Designing a minibinder against PilT

This site on the twitching motility protein PilT, from a Tissierellia bacterium, poses a problem of mixed chemistry. Glycines and an alanine lie along a helix among larger hydrophobic residues, with charged and aromatic side chains nearby. A binder has to cover this uneven, oily surface while accommodating the polar groups around it.

The target sequence is: MVKIIAGGKGSGKTKRMIRMANEVAVDPHGSLFFIDGGNRNIFELNRNIRFINTDEFKINTPDLLYGFLCGILAGDYDTEKVYIDGIDYVGNLDSQALEEFIQKLEKLSKDNSVEFFLCFTTDEEQLTPANKERLI

The starting design, a 93-residue minibinder, is: GFRIVEMYKNLDDDDRKNPSVFFYGAALDLLFVIEDKKEKGELTDKQYKKLLKELKKLKKAIEEAKKKGDNFDPEVEKQVLKILKKIEKILNN

Here is the predicted structure of the unmutated complex.
Amino acid sequence: MVKIIAGGKGSGKTKRMIRMANEVAVDPHGSLFFIDGGNRNIFELNRNIRFINTDEFKINTPDLLYGFLCGILAGDYDTEKVYIDGIDYVGNLDSQALEEFIQKLEKLSKDNSVEFFLCFTTDEEQLTPANKERLI
Amino acid sequence: GFRIVEMYKNLDDDDRKNPSVFFYGAALDLLFVIEDKKEKGELTDKQYKKLLKELKKLKKAIEEAKKKGDNFDPEVEKQVLKILKKIEKILNN
Repeated sequence: MVKIIAGGKGSGKTKRMIRMANEVAVDPHGSLFFIDGGNRNIFELNRNIRFINTDEFKINTPDLLYGFLCGILAGDYDTEKVYIDGIDYVGNLDSQALEEFIQKLEKLSKDNSVEFFLCFTTDEEQLTPANKERLI
Repeated sequence: GFRIVEMYKNLDDDDRKNPSVFFYGAALDLLFVIEDKKEKGELTDKQYKKLLKELKKLKKAIEEAKKKGDNFDPEVEKQVLKILKKIEKILNN
């Protein structure tokens, strides 16, 4: 299952996602990942959460992010939840391209029993009905 | 391990155009596994150092392939798979 945390800059979406991740990290059922475009949030996260800075690998397109996520999930651990921030290039996609990307993640989610939480700035009125239903 | 190679081979052609990011992701997950096992006392110091050395070799192989247009020809693929199998063997002992 894929969930979307949307809102404008300064809306508190990143802080909300960090709080959600930290709550799960108290008693996780599998590996937890927090994927970010920078290092500023690493010190706010529970040490049980695996932090990755995508800027270090120049992950700056949806296709690169998808390939990277596939690699992470191919490891020997049962990944439970993946929280993804710093992905405005996903938020900048038009409605159809965004829906196509999210459907690829839904398949990846189903095939690996992982839940994705995507945090990006977007115009919520321009989301497809399917993506509006993913808003939390 | 075998899941990494199998998952890579099952990617669509478009997704396989950027093999370096896939193997970077896999290498990061393996590093987290190795660090967790070390913290839990499940690895000797010798095993831990050997695993980190193999991950360094893996990272270098990926970076060299990326410099050549991110093309994983059969010889590079064979090298990456050999390193991954060695890591799996150490982790399973």

All structures and binding effects here are computed estimates that only experiments could confirm. Every substitution is in the binder, and each mutant is built on and compared with the running best, which changes only when a mutant improves on it.

1. Does Leu28Met sacrifice binding strength? No, predicted strength improves, and this mutant becomes the running best. Leu28, in the binder's third helix, rests against target Ile52, Phe57 and Phe68. Methionine keeps only Ile52, while binder Arg3 gains contact with target Tyr77. The flexible, unbranched side chain may fit more comfortably, but the contacts do not clearly explain the gain.

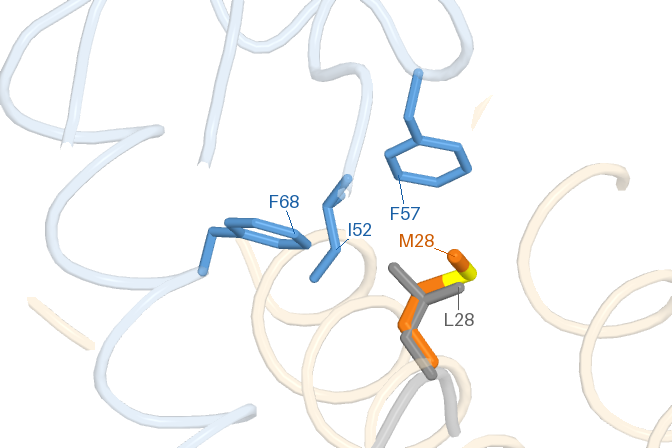
Leu28Met, with the old side chain in gray, the new one in orange, and target Ile52, Phe57 and Phe68 in blue. Throughout, dashed lines are the polar contacts of just the one model drawn; some don't hold up in repeat predictions, and the text doesn't count them.

2. Should Phe22Val with Lys66Asn go into the affinity-maturation round? No; the pair is predicted to undermine binding severely. Phe22, in the third helix, covers target Cys70, Gly71 and Ala74, whereas valine reaches only Gly67. Binder Ala26 also loses its backbone hydrogen bond to target Gly71. Lys66, in the binder's fourth helix, only grazes the target to begin with, so the missing ring is the likelier cause.

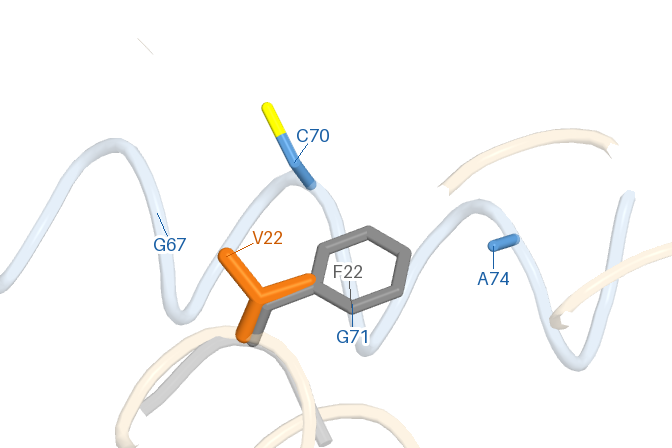
Phe22Val beside target Gly67, Cys70, Gly71 and Ala74.

3. What happens to binding if we go with Asp15Ile and Tyr24Phe? It is predicted to stay roughly unchanged, so neither is kept. In the second helix, isoleucine retains Asp15's contact with target Tyr66 but gives up the salt bridge to Lys104. Either ring at binder position 24 meets target Phe57 and Phe68. The salt bridge and hydroxyl may matter little, unless opposing effects cancel.

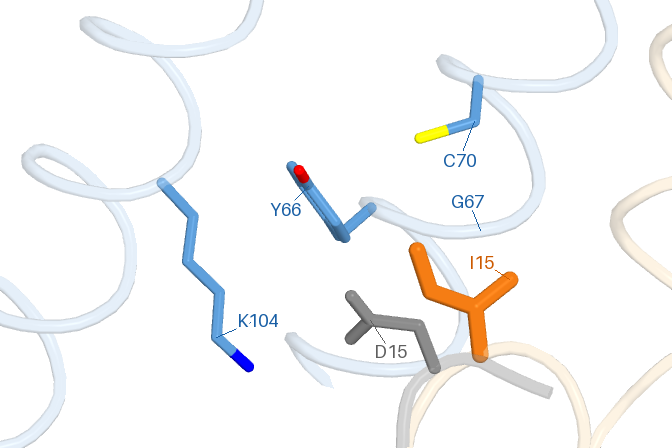
Asp15Ile beside target Tyr66, Gly67, Cys70 and Lys104.

4. What is the expected affinity change for the mutant with Phe22Arg and Ala26Gln? A large decrease. Both original residues lie against target Gly71, and the mutant cannot be placed reliably on the target. Long polar side chains probably suit this close, nonpolar contact poorly, though their effects cannot be separated.

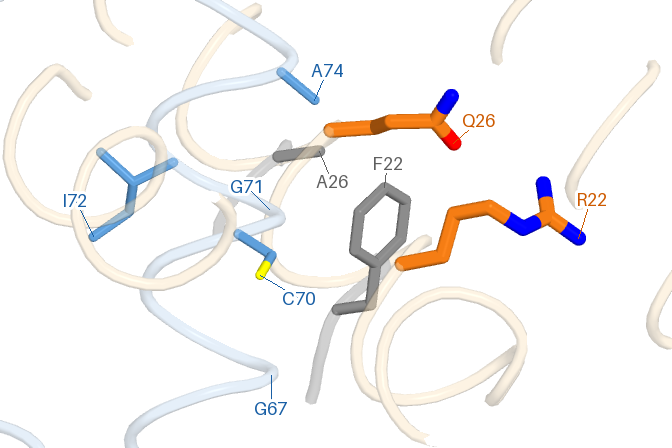
Phe22Arg and Ala26Gln laid onto the earlier design's pose, near target Cys70, Gly71 and Ala74.

5. Does Phe32Ile sacrifice binding strength? Yes, predicted strength falls. Phe32, in the third helix, lies across the target's strand residues Phe33, Arg50 and Ile52. Isoleucine loses Phe33, and new contacts from binder Val21 and Asp29 do not compensate. In this design, a broad ring may cover the strands better than a smaller aliphatic group.

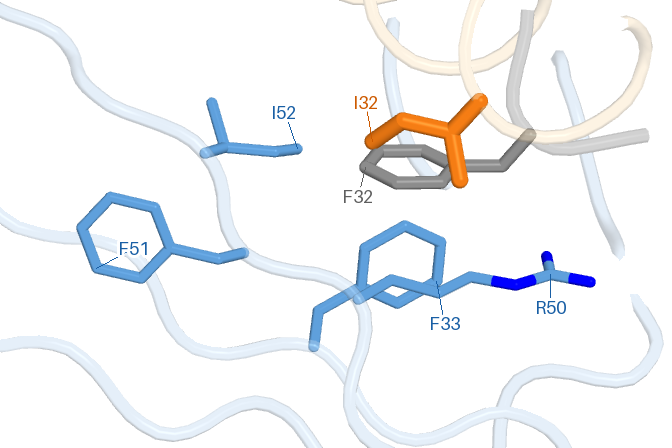
Phe32Ile beside target Phe33, Arg50 and Ile52.

6. Should Arg3Lys with Leu11Ile go into affinity maturation? No; together these loop substitutions weaken modelled binding. Arg3 hydrogen-bonds to target Tyr77 and the backbone of Leu73, while lysine merely brushes Ala74. Isoleucine likewise loosens Leu11's contact with target Cys70. Either the loss of arginine's forked hydrogen-bonding group or the altered branching could be responsible.

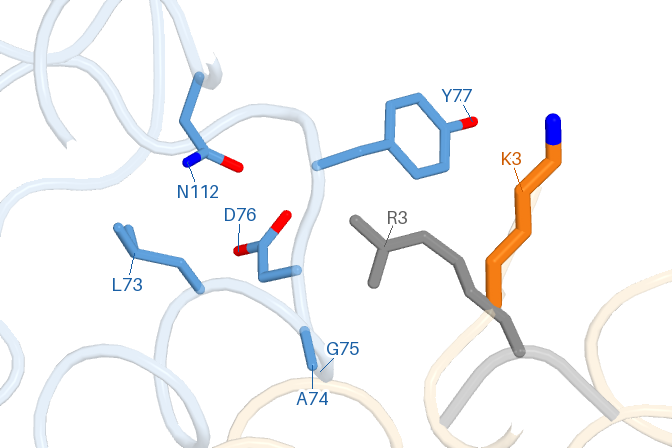
Arg3Lys beside target Leu73, Ala74 and Tyr77.

7. What happens to binding with Arg3Leu and Phe22Lys? It is predicted to get much weaker, and no dependable bound arrangement emerges. Leucine cannot make Arg3's side-chain hydrogen bonds, and lysine brings a charge where Phe22 covers target Cys70, Gly71 and Ala74. Both changes plausibly contribute.

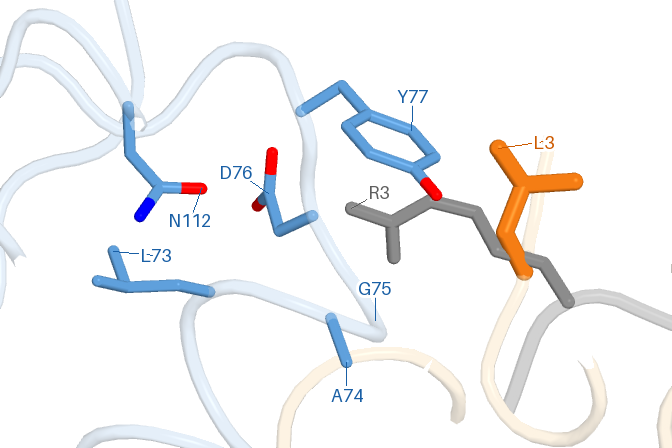
Arg3Leu beside target Leu73, Ala74 and Tyr77.

8. What is the expected affinity change for the Phe32Leu mutant? A decrease. Leucine meets the same target residues as phenylalanine, namely Phe33, Arg50 and Ile52. Binder Val21 even gains contact with target Ile59, and binder Lys66 a hydrogen bond to the target's Phe57 backbone. These contacts leave the loss unexplained.

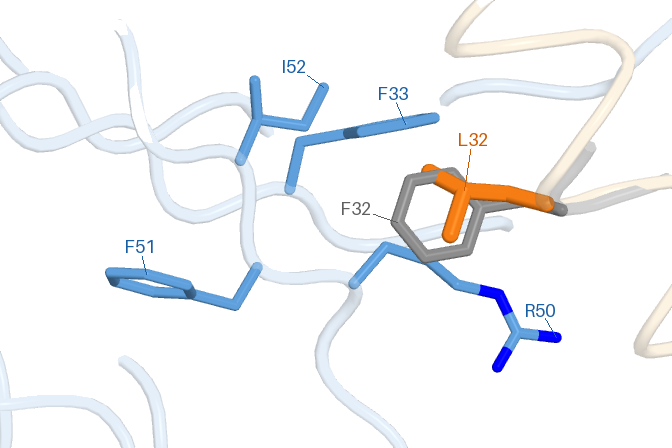
Phe32Leu beside target Phe33, Arg50 and Ile52.

9. Does Gly25Tyr with Asp29Asn sacrifice binding strength? Yes, predicted strength drops sharply, and the binder's placement becomes uncertain. Gly25, in the third helix, lightly touches target Phe68, Gly71 and Ile72, probably leaving no room for a ring. Asparagine also removes the charge behind Asp29's salt bridge to target Arg50, at a cost this pair cannot reveal.

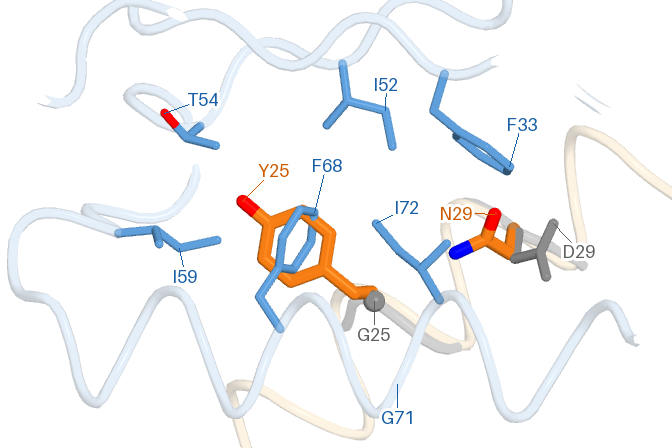
Gly25Tyr and Asp29Asn laid onto the earlier design's pose, near target Phe33, Phe68, Gly71 and Ile72.

10. Should Lys17His go into the affinity-maturation round? No; it is predicted to undermine binding. Neither side chain at this second-helix position holds a lasting contact with the target, and binder Lys66 gains a hydrogen bond to the target's Phe57 backbone. The interface offers no evident reason for the decline.

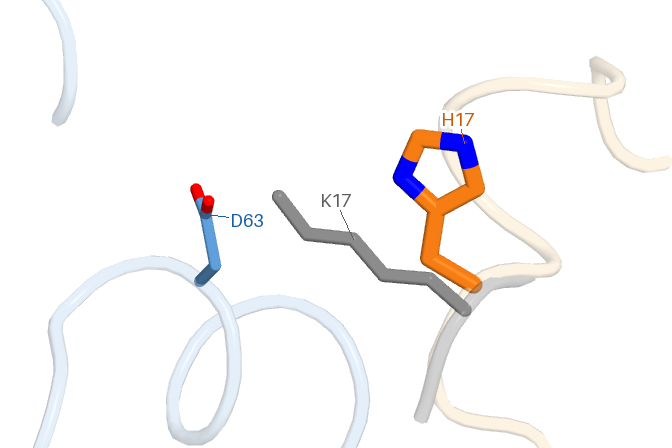
Lys17His with target Asp63.

11. What happens to binding if we go with Ser20Arg and Asp29Thr? Predicted binding improves, and both third-helix substitutions join Met28 in the running best. Ser20 has no regular partner, but arginine hydrogen-bonds to the backbone of target Phe57. Threonine gives up Asp29's salt bridge to target Arg50, yet removes a negative charge beside target Asp76. It also meets target Phe33 and hydrogen-bonds to the backbone of Ile72 instead of Asp76. Arginine's reach, relief of repulsion, or both may account for the gain.

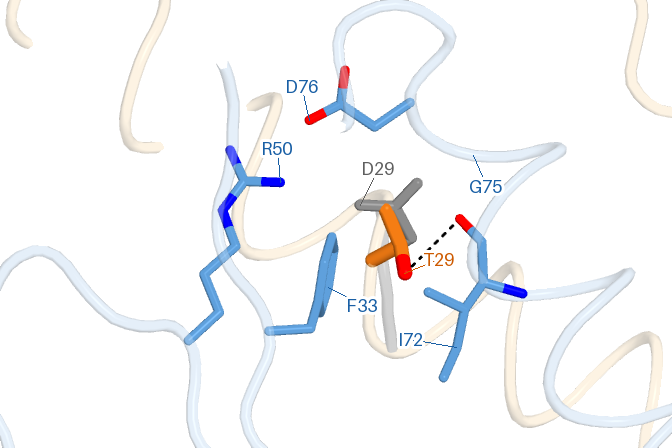
Asp29Thr beside target Phe33, Arg50, Ile72, Gly75 and Asp76.

12. What affinity change is expected for Thr29Phe with Phe32Leu? A large decrease. Phenylalanine still meets target Phe33, Ile72 and Gly75, but lacks threonine's hydrogen bond. Leu32 keeps target Arg50 and Ile52 and adds Phe33. Binder Phe2, Ile4 and Leu11 all lose contacts, suggesting that bulk at position 29 may disturb the wider fit.

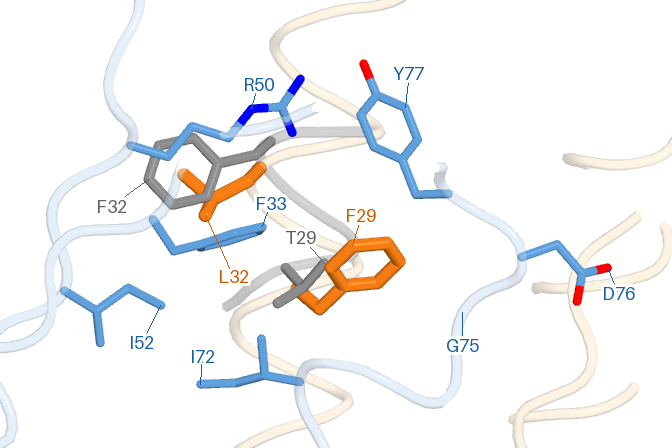
Thr29Phe and Phe32Leu beside target Phe33, Arg50, Ile52, Ile72 and Gly75.

13. Does Val21Ile with Gly25Leu sacrifice binding strength? Yes, the computed loss is large, with no trustworthy pose. Binder Val21 already nestles against target Leu64, Gly67 and Phe68, and Gly25 sits one helical turn along. Enlarging both probably holds the binder's third helix away from the target.

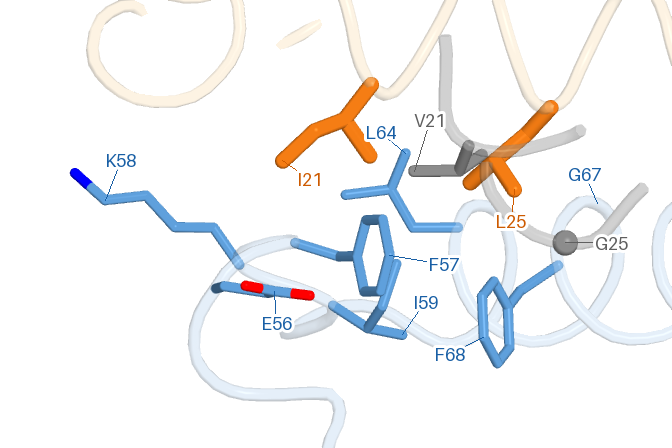
Val21Ile and Gly25Leu beside target Phe57, Ile59, Leu64, Gly67 and Phe68.

14. Should Phe22Lys with Thr29Tyr go into affinity maturation? No; modelled binding is far weaker. Lysine abandons Phe22's patch on the target without finding a stable alternative. Tyrosine meets target Phe68, Gly71 and Ile72 but loses threonine's hydrogen bond, and the binder shifts. Lost hydrophobic cover and added bulk may both be at work.

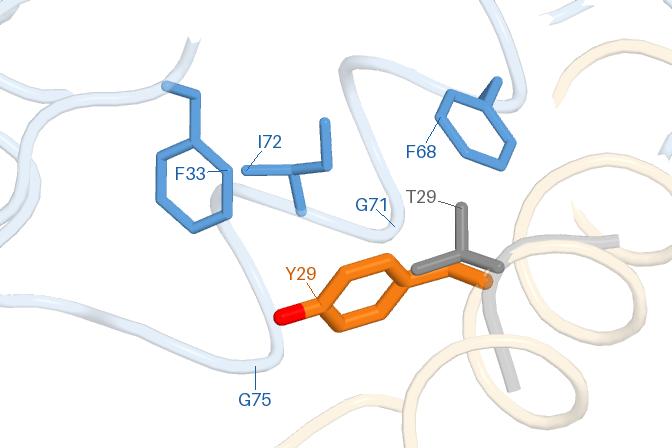
Thr29Tyr, with the old binder laid onto the new pose, near target Phe68, Gly71 and Ile72.

15. What happens to binding with Gly1Tyr and Ile4Trp? It is predicted to get much weaker. At the binder's tip, tyrosine only skims target Asp76 and Tyr77, adding little over glycine. In the first helix, tryptophan keeps Ile4's contact with target Ala74 but loses Gly75. Binder Phe2 leaves target Tyr77, although binder Met7 gains contacts. The large rings may unsettle this end of the chain.

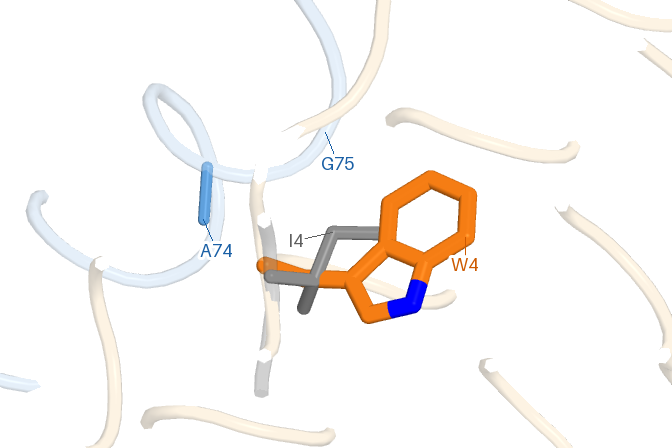
Ile4Trp beside target Ala74 and Gly75.

16. What is the expected affinity change for Arg3Lys alone? None to speak of, so arginine stays. In the present running best, Arg3 no longer engages the target consistently, and lysine does not either. This may explain the tolerance, but it does not clear lysine in mutant 6, where arginine has hydrogen bonds to lose.

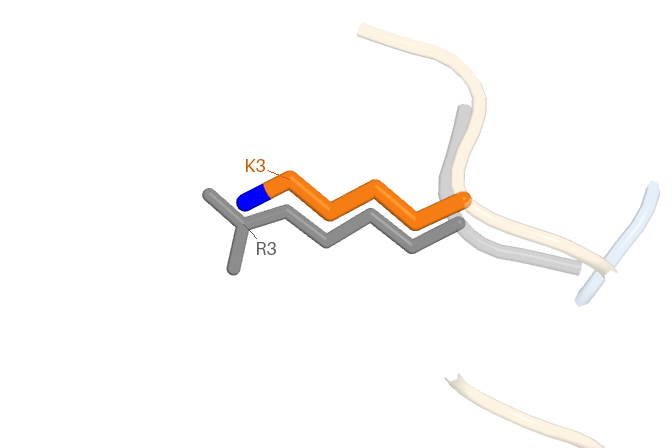
Arg3Lys, with no target residue close enough to be drawn.

17. Does Ala26Phe with Val33Ala sacrifice binding strength? Yes, predicted strength falls steeply. Ala26 sits close enough to target Gly71 for their backbones to hydrogen-bond. With phenylalanine, that bond disappears, the binder moves, and the ring only grazes target Ala74. Alanine also loses binder Val33's contact with target Asp76. Crowding at position 26 is a plausible cause, though it is not isolated.

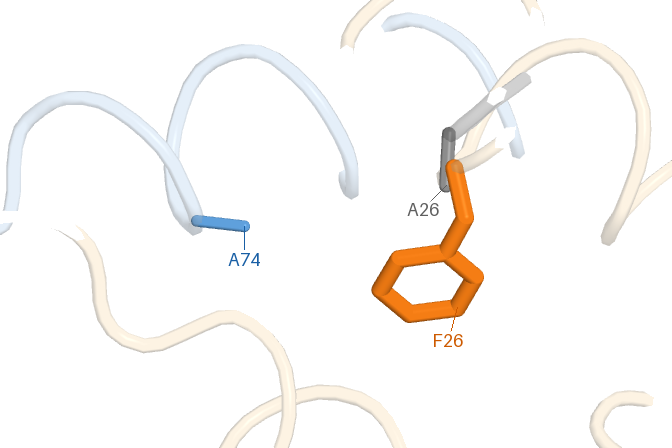
Ala26Phe, with the old binder laid onto the new pose, near target Ala74.

18. Should Phe22Leu with Gly25Tyr go into the affinity-maturation round? No; the pair is expected to weaken binding greatly. The binder settles into a different position, where Leu22 has no steady partner and Tyr25 meets target Cys70, previously covered by Phe22. Tyrosine may wedge the helices apart, and leucine may be a poor replacement for a flat ring.

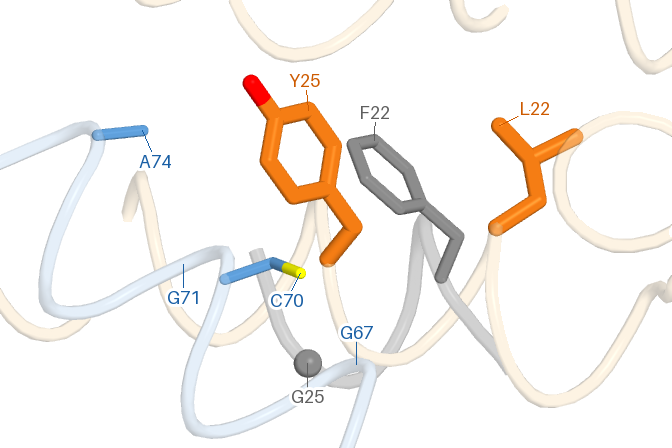
Phe22Leu and Gly25Tyr, with the old binder laid onto the new pose, near target Cys70, Gly71 and Ala74.

19. What happens to binding if we go with Phe32Leu and Lys66Val? Predicted binding improves, and this mutant becomes the running best. Leucine keeps target Arg50 but loses Ile52, and valine drops Lys66's faint contact with target Glu56. Binder Met7 gains target Leu73, while binder Thr29 loses its hydrogen bond. These contacts do not explain the gain. Since Phe32Leu alone fares worse in mutant 8, the difference may lie in Val66 or in the presence of Arg20 and Thr29.

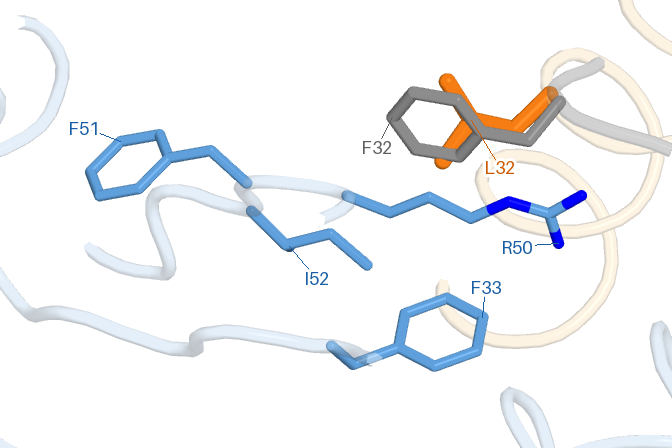
Phe32Leu beside target Phe33, Arg50 and Ile52.

Mutant 19 is the overall best, carrying Ser20Arg, Leu28Met, Asp29Thr, Phe32Leu and Lys66Val. It is predicted to bind far better than the starting design, and its interface is modelled with confidence.

Its sequence is: GFRIVEMYKNLDDDDRKNPRVFFYGAAMTLLLVIEDKKEKGELTDKQYKKLLKELKKLKKAIEEAVKKGDNFDPEVEKQVLKILKKIEKILNN

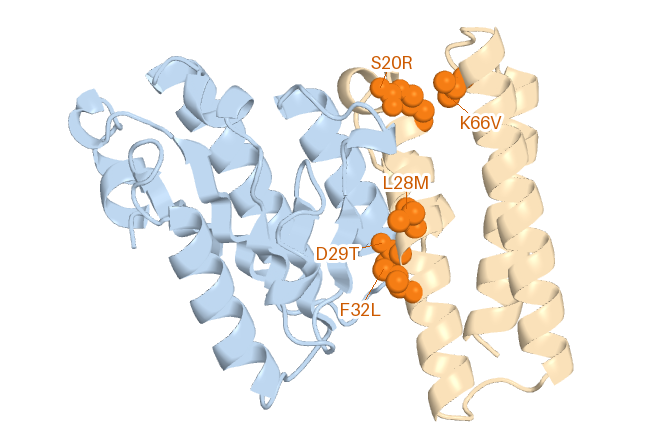
The whole final complex, with the target in pale blue, the binder in pale orange, and side chains that differ from the start as orange spheres.

The predictions favor a binder whose third helix lies close against the target around Gly71. That means keeping the flat ring of binder Phe22 over target Cys70, Gly71 and Ala74, with tiny Gly25 and Ala26 beside it. Every mutant that alters one of these binder positions fares far worse, although each carries two substitutions. Nearby, hydrophobic binder Val21, Tyr24 and Met28 cover the target patch formed by Phe57, Leu64 and Phe68.

Around this core, the favored combination has a long hydrogen-bond donor at binder position 20, a small neutral threonine at 29, and Asp36 paired with target Arg50. Position 32 depends on context, with phenylalanine preferred in the earlier design and leucine succeeding alongside other substitutions. Binder Phe2, Ile4, Met7 and Leu11 add nonpolar support, while the Asp15 salt bridge appears replaceable. The predictions argue against added bulk at binder positions 25 and 26, aromatic rings at 29, large rings at 1 and 4 together, and charged or aliphatic replacements for Phe22.